A nanobody against the β-strands of a DUF3168 protein

Exposed β-strands pose an awkward chemical problem: nonpolar side chains, charged groups and backbone lie side by side, and any polar group that a binder covers needs a partner to replace its water. The site on this DUF3168 domain-containing protein from Selenomonadaceae was such a surface, bordered by an acidic loop.

Target sequence: MSVLSEVYQSLKASADVTSLLAEGRKSIYHGWSKDAGSYPVLIYGIAADVPHITADNREVSHFVTIRIHIVTKNGAFTKLFHAVNAAMVNLGYMRKMCNEVNDDDLRIMICDYTISKKVEE

Starting nanobody sequence: QVQLQESGGGLVQAGGSLRLSCAASGTRIFSATAGWYRQAPGKEREFVATITFILRTKYADSVKGRFTISRDNAKNTVYLQMNSLKPEDTAVYYCAVEEYGPGGGSGLKDYWGQGTQVTVSS

Predicted starting complex, target first:
């Protein structure tokens, strides 16, 4: 199962996450959607995928960074952030950063989660 | 290093259409705000359009209803569809990307392409 599929399944399976989203599990997007007009919503994707360990000219492991945007109109992030963070930590990710930004009337929290993955043949 | 490469410019008659592309490399742009700007000879660079990572768009009044900005995250590419072109649309069109990077802060980075010439003849 890909890292993107694992992230989606973890977020979707969390009642603490989905109960706080505008349209439940339908408010979890990979990348973006034309219909992301209802808030709160989650938008996630791979922000980075870089080598960690190499041996014999072969990559053995790599760091994958997942970026999650928590998009709201009111900036009430606390419960949703904790639910998202719990789901990502349960997958074994480490949070590298989490910052607030604004986009017109939207309040957005952008959080990066990193994990080391082994390369499979 | 983020690099932006515009393409799709050229010579077109008034009333015609062009589609500009901006291919990004060195980063994934799904999390970025992207935009198009233009500069005619002897004039200041002016805003044309932006699109956020959640597909919110803004347009300069002079292009509303004629131009459409879009993006394709799978191709890491931003587009500008230009319809009903007028001679006053003649300019060099630049792609720009605003990115928030890792590293413990909301570091705003602006990256610009080299530009592509659009010439609209009467």
């Amino acid at each position: 199962m890909s890292v993107l599929s694992e992230v989606y399944q973890s977020l979707k399976a969390s009642a603490d996450v989905t109960s706080l989203l505008a349209e439940g599990r339908k408010s979890i997007y990979h990348g973006w959607s034309k219909d992301a007009g209802s808030y709160p919503v989650l938008i996630y994707g791979i922000a980075a995928d870089v080598p960690h360990i190499t041996a014999d000219n072969r990559e053995v492991s790599h760091f994958v960074t997942i970026r999650i945007h928590i998009v709201t109109k009111n900036g009430a992030f606390t419960k949703l952030f904790h639910a998202v963070n719990a789901a990502m930590v349960n997958l074994g990710y480490m949070r590298k950063m989490c910052n607030e930004v604004n986009d017109d009337d939207l309040r957005i929290m952008i959080c990066d989660y990193t994990i080391s993955k082994k390369v499979e043949e | 290093q983020v690099q932006l490469q515009e393409s799709g410019g050229g010579l077109v008659q008034a009333g015609g259409s062009l589609r500009l592309s901006c291919a990004a490399s060195g980063t994934r742009i799904f999390s970025a705000t992207a935009g198009w700007y233009r500069q005619a000879p002897g004039k200041e660079r002016e805003f044309v359009a932006t699109i956020t990572f959640i597909l919110r768009t803004k347009y300069a009044d002079s292009v509303k209803g004629r131009f459409t900005i879009s993006r394709d995250n799978a191709k890491n590419t931003v587009y500008l569809q230009m319809n009903s072109l007028k001679p006053e649309d003649t300019a060099v069109y630049y792609c720009a990307v605003e990115e928030y990077g890792p590293g413990g802060g909301s570091g705003l980075k602006d990256y610009w392409g080299q530009g592509t010439q659009v010439t609209v003849s009467s």

All structures and shifts in binding came from computation on predicted interfaces, and none was measured. Residues are numbered sequentially along each chain, without an antibody numbering scheme.

In the starting nanobody, Phe30 of CDR1 lay against the target's Tyr44, Gly45, Ile46 and His69. CDR2 covered the target's Leu106 and Ile108 and formed salt bridges with its Asp104 and Asp105, while Tyr100 of CDR3 met the target's Val101. Each mutant was compared with the best design so far, called the reference.

A32S, in CDR1, left predicted binding about the same. Neither alanine nor serine made a lasting contact with the target, so the added hydroxyl had no evident partner there. The starting design remained the reference.

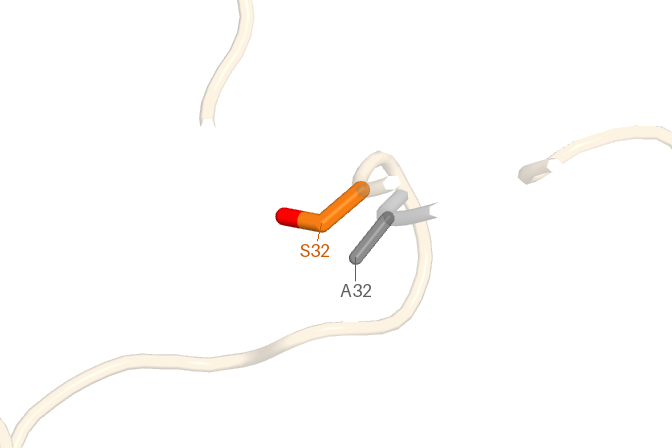
The A32S change is shown with the old side chain gray and the new one orange; target residues, blue in other close-ups, are too distant to appear. Dashes in these pictures mark polar contacts in a single prediction; a bond that most other predictions lack is treated as absent in the text.

F53L, in CDR2, ranked about level with the reference and was not kept. Phenylalanine had touched the target's His69 and Ile108, whereas the smaller leucine reached only His69. Contacts elsewhere were both gained and lost, with no clear net effect.

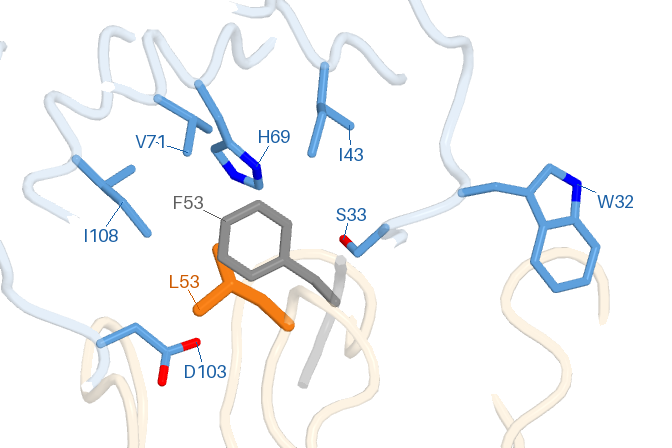
F53L is shown among target residues including Ile43, His69, Val71 and Ile108.

R28Y+F30W+S106G was predicted to boost binding. In CDR1, Arg28 had only grazed the target's Ile46, but Tyr28 rested on Ile46 and Ala47. Trp30 kept the contacts of phenylalanine, reached the target's Arg67 and formed a hydrogen bond to the backbone of Ile46. Position 106 in CDR3 had no steady contact before or after. Broad rings suit a strand bearing glycine and alanine, and an indole offers an NH that phenylalanine lacks, although the gain could not be assigned to any single change. All three passed into the new reference.

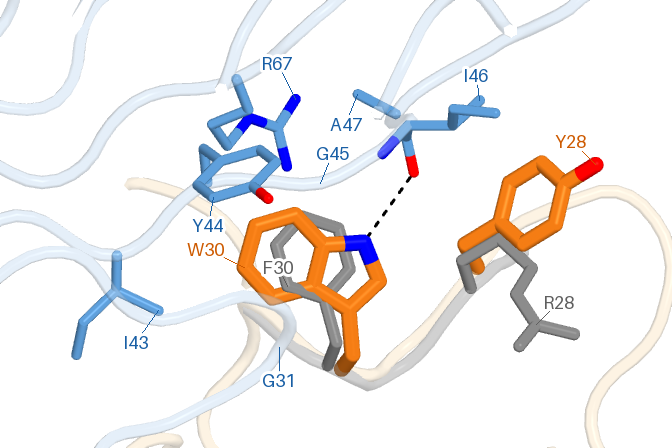
F30W and R28Y are shown with target residues including Tyr44, Gly45, Ile46, Ala47 and Arg67.

With S31E+I54N+R56H, spanning CDR1 and CDR2, predicted affinity fell steeply. In the reference, Ser31 had hydrogen-bonded to the target's Arg67, Ile54 had leaned on its Leu106, and Arg56 had paired with its Asp105. The mutant could not be placed reliably on the target, so its contacts were unknown. Crowding at position 31 and loss of nonpolar surface at 54 were plausible causes, and the set was discarded.

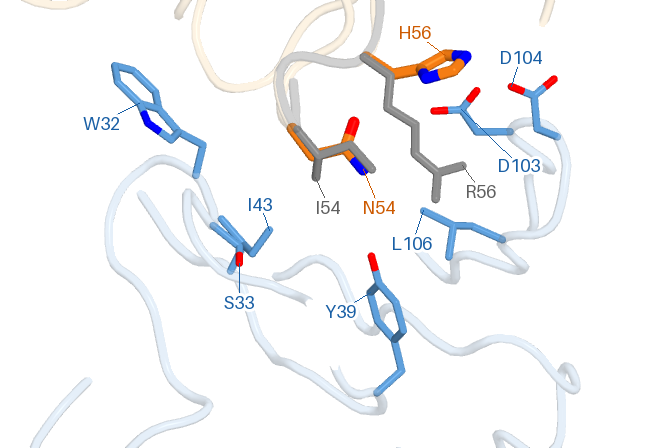
I54N and R56H are laid onto the earlier design's pose, near target residues including Trp32, Asp103, Asp104 and Leu106.

F53L, made again on the current reference, ranked higher and was carried forward. This time leucine retained both His69 and Ile108 of the target. The binder's Ser31 gained a hydrogen bond to His69, its Thr52 met the target's Asp103, and its Asn73 bonded to the backbone of the target's Gly31. The value of leucine evidently depended on its surroundings, perhaps because it fitted better beside the bulky Trp30, which also touched His69.

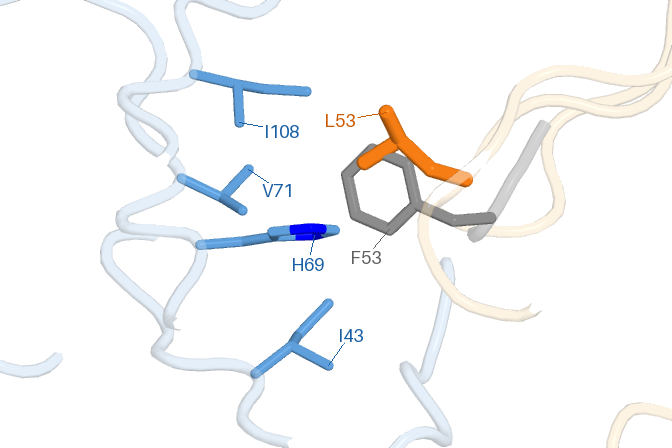
F53L is shown with the target's Ile43, His69, Val71 and Ile108.

G103S, in CDR3, was predicted to diminish binding. The backbone of Gly103 had hydrogen-bonded to the target's Asp112, and serine held no steady contact. Glycine adopts backbone angles that are costly for other residues, and the bond may have relied on that freedom. Glycine stayed.

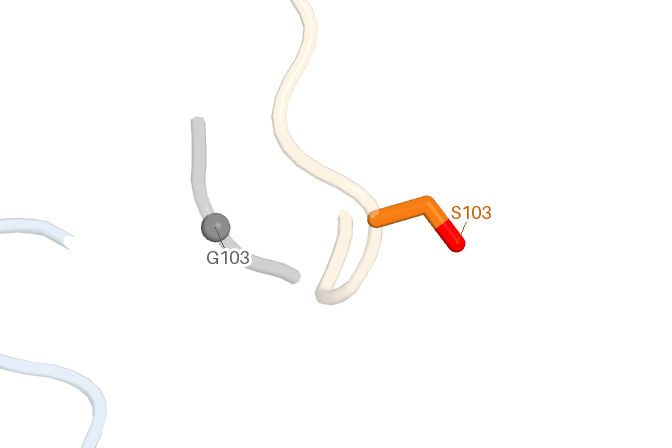
G103S is shown with the old binder laid onto the new pose and no target residue near enough to draw.

The CDR1 mutant W30I ranked far lower. Trp30 had spread over the target's Gly31, Ile43, Tyr44, Gly45, Arg67 and His69 while bonding to the Ile46 backbone, whereas isoleucine yielded no dependable model of the complex. A short, branched side chain offers neither a flat face nor a hydrogen-bond donor, so hydrophobicity alone seemed insufficient. Tryptophan was retained.

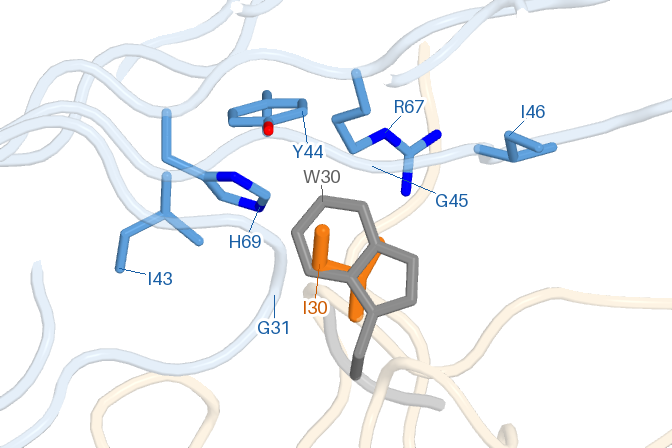
W30I is shown with target residues including Tyr44, Gly45, Ile46, Arg67 and His69.

Predicted affinity fell with Y28L, in the same loop. Leucine still touched the target's Ala47, as tyrosine had, but the binder's Trp30 lost its bond to the Ile46 backbone, and its Tyr100 lost contacts with the target's Arg67 and Met97. The ring at position 28 may therefore have helped to seat other parts of the binder. The reference was unchanged.

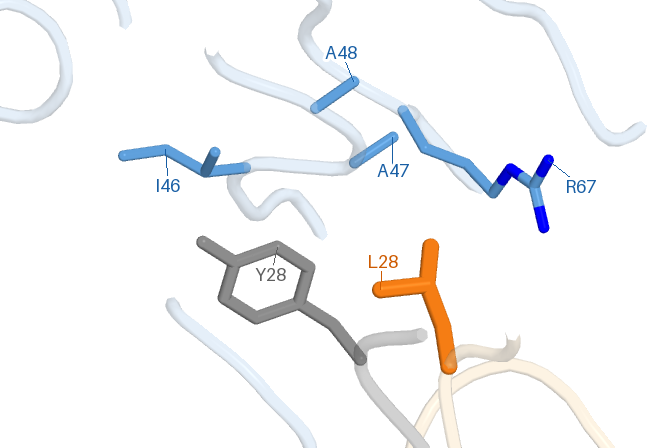
Y28L is shown beside the target's Ile46, Ala47, Ala48 and Arg67.

With I54L, in CDR2, predicted affinity rose. Leucine preserved the contacts of isoleucine with the target's Val71, Asp103 and Leu106 and extended to Ile108. Because the two residues are isomers, the likely explanation was shape: branching one carbon farther from the backbone appeared to fit this largely aliphatic patch better. The mutant became the reference.

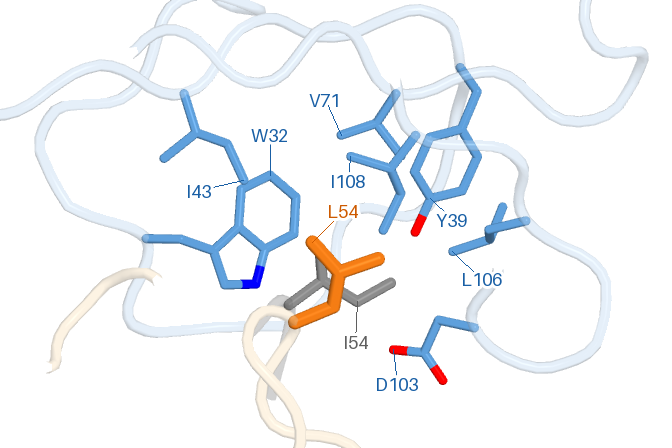
I54L is shown among target residues including Val71, Asp103, Leu106 and Ile108.

T33D, in CDR1, was predicted to diminish binding greatly and was dropped. Neither residue made steady contact with the target. Elsewhere, the binder's Leu53 lost the target's Ile108, and its Tyr100 shifted from the target's Met97 and Asn99 to Val101. These shifts did not clearly explain so large a loss, though a new carboxylate may have been unwelcome near an acidic site.

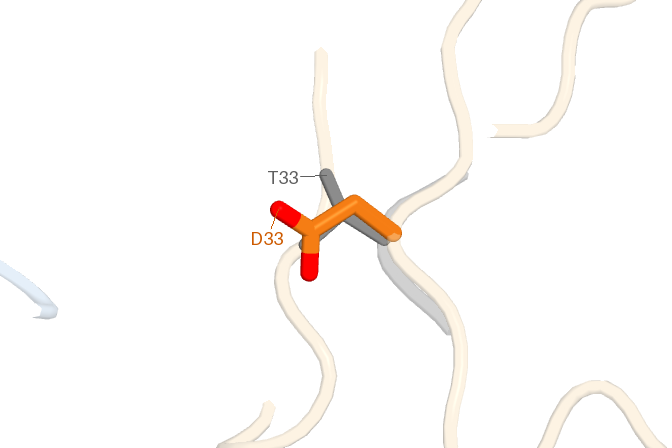
T33D is shown with no target residue close enough to draw.

Y28I+T52Y+Y100K, with a change in each CDR, ranked lower. Ile28 touched only the target's Ala47, where tyrosine had spanned Ile46 to Ala48. Tyr52 lay against the target's Asp103 and Asp104 but lacked threonine's hydrogen bond to Asp103. Lys100 gave up tyrosine's contacts with the target's Arg67, Met97 and Asn99 in favor of Val101, the Asn102 backbone and a salt bridge with Asp103. The new ion pair apparently did not repay the combined losses, but no single change could be blamed, and none was kept.

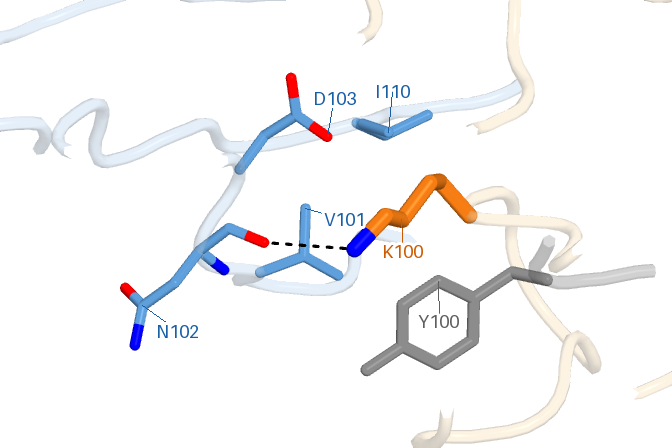
Y100K is shown with the old binder laid onto the new pose, beside the target's Val101, Asn102, Asp103 and Ile110.

Predicted affinity fell with E98H, in CDR3, so glutamate stayed. Neither side chain engaged the target steadily, yet farther along the loop Tyr100, Gly101 and Pro102 lost contacts with the target's Asn99, Arg67 and Ala48, respectively. Glu98 may have acted indirectly, by supporting the shape of CDR3.

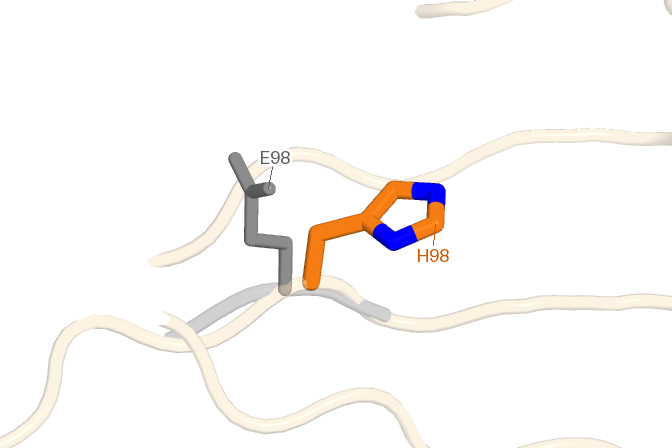
E98H is shown without target residues, none being close enough to draw.

R56N, in CDR2, made little difference to predicted binding. Arginine had formed a salt bridge with the target's Asp105, touched Leu106 and bonded to the Asp103 backbone, while asparagine simply hydrogen-bonded to Asp103. The salt bridge thus seemed dispensable, as often happens where water competes for both charges. The reference kept Arg56.

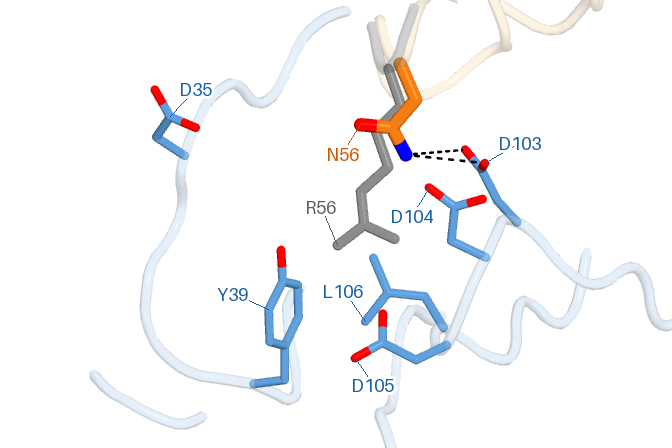
R56N is shown with target residues including Asp103, Asp104, Asp105 and Leu106.

S31A, in CDR1, ranked far lower and was set aside. Serine had hydrogen-bonded to the target's Arg67 and His69, but alanine merely brushed Arg67, and the binder's Leu53 also slipped off the target's Ile108. Since only a hydroxyl was removed, that group probably mattered as a partner for polar target residues covered by the binder.

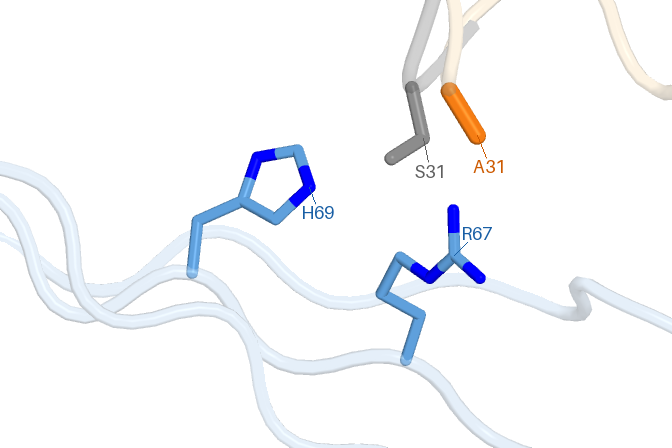
S31A is shown with the target's Arg67 and His69.

G101P, in CDR3, was predicted to boost binding and was adopted. The backbone hydrogen bond from glycine to the target's Arg67 disappeared, and proline only skimmed Arg67, Met97 and Asp112. Its neighbors gained, however, as Tyr100 reached the target's Val101 and Pro102 its Ala47. Proline restricts the backbone and may have held the loop in a shape that packed well enough to outweigh the lost bond.

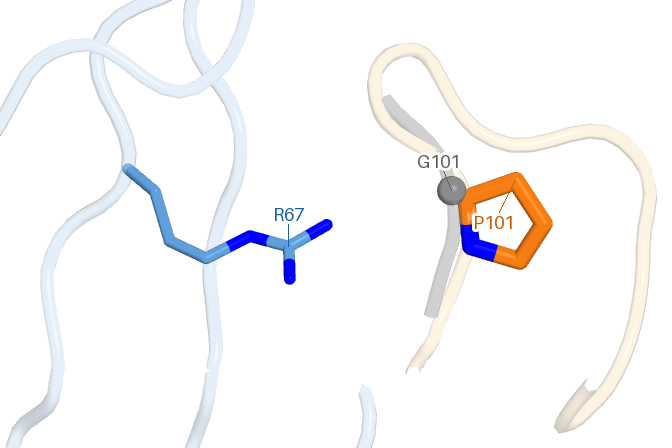
G101P is shown beside the target's Arg67.

With S31D+L53N+L55W, across CDR1 and CDR2, predicted affinity fell sharply. Ser31 had bonded to the target's Arg67 and His69, Leu53 had covered its His69 and Ile108, and Leu55 had touched its Trp32. No trustworthy arrangement emerged for the mutant. Added charge at 31, polarity at 53 or bulk at 55 could each have contributed, and the reference stood.

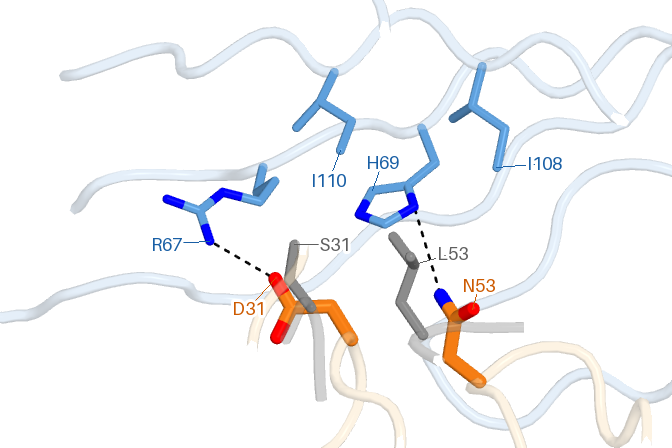
L53N and S31D are shown with the target's Arg67, His69, Ile108 and Ile110.

The best design overall carried R28Y+F30W+F53L+I54L+G101P+S106G. It ranked far higher than the starting nanobody, and its interface was predicted with moderate confidence.

Final nanobody sequence: QVQLQESGGGLVQAGGSLRLSCAASGTYIWSATAGWYRQAPGKEREFVATITLLLRTKYADSVKGRFTISRDNAKNTVYLQMNSLKPEDTAVYYCAVEEYPPGGGGGLKDYWGQGTQVTVSS

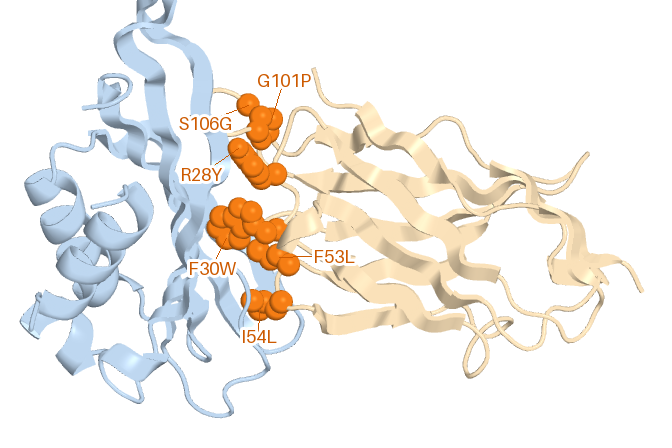
The whole final complex is shown with the target pale blue, the binder pale orange and the side chains that differ from the start as orange spheres.

Taken together, the predictions favored a CDR1 with broad aromatic side chains, Tyr28 and Trp30, along the target strand from Tyr44 to Ala48, and the small hydroxyl of Ser31 to meet the target's Arg67 and His69. In CDR2 they favored leucine at 54 against the target's Val71, Leu106 and Ile108, and leucine at 53 once the earlier changes were in place. Position 56 accepted either arginine or asparagine beside the acidic loop. In CDR3, backbone shape appeared to count, with proline preferred at 101 and glycine at 103, beside a Tyr100 that lay across the target's Met97, Asn99 and Val101.

The predictions argued against trading the CDR1 rings for aliphatic side chains, removing the Ser31 hydroxyl, or placing aspartate at binder position 33 or histidine at 98, although those two positions lacked steady target contacts. Combinations that put an acid at 31 and asparagine at 53 or 54 also fared poorly. In these models, the target rewarded close packing and well-placed hydrogen bonds more than additional charge.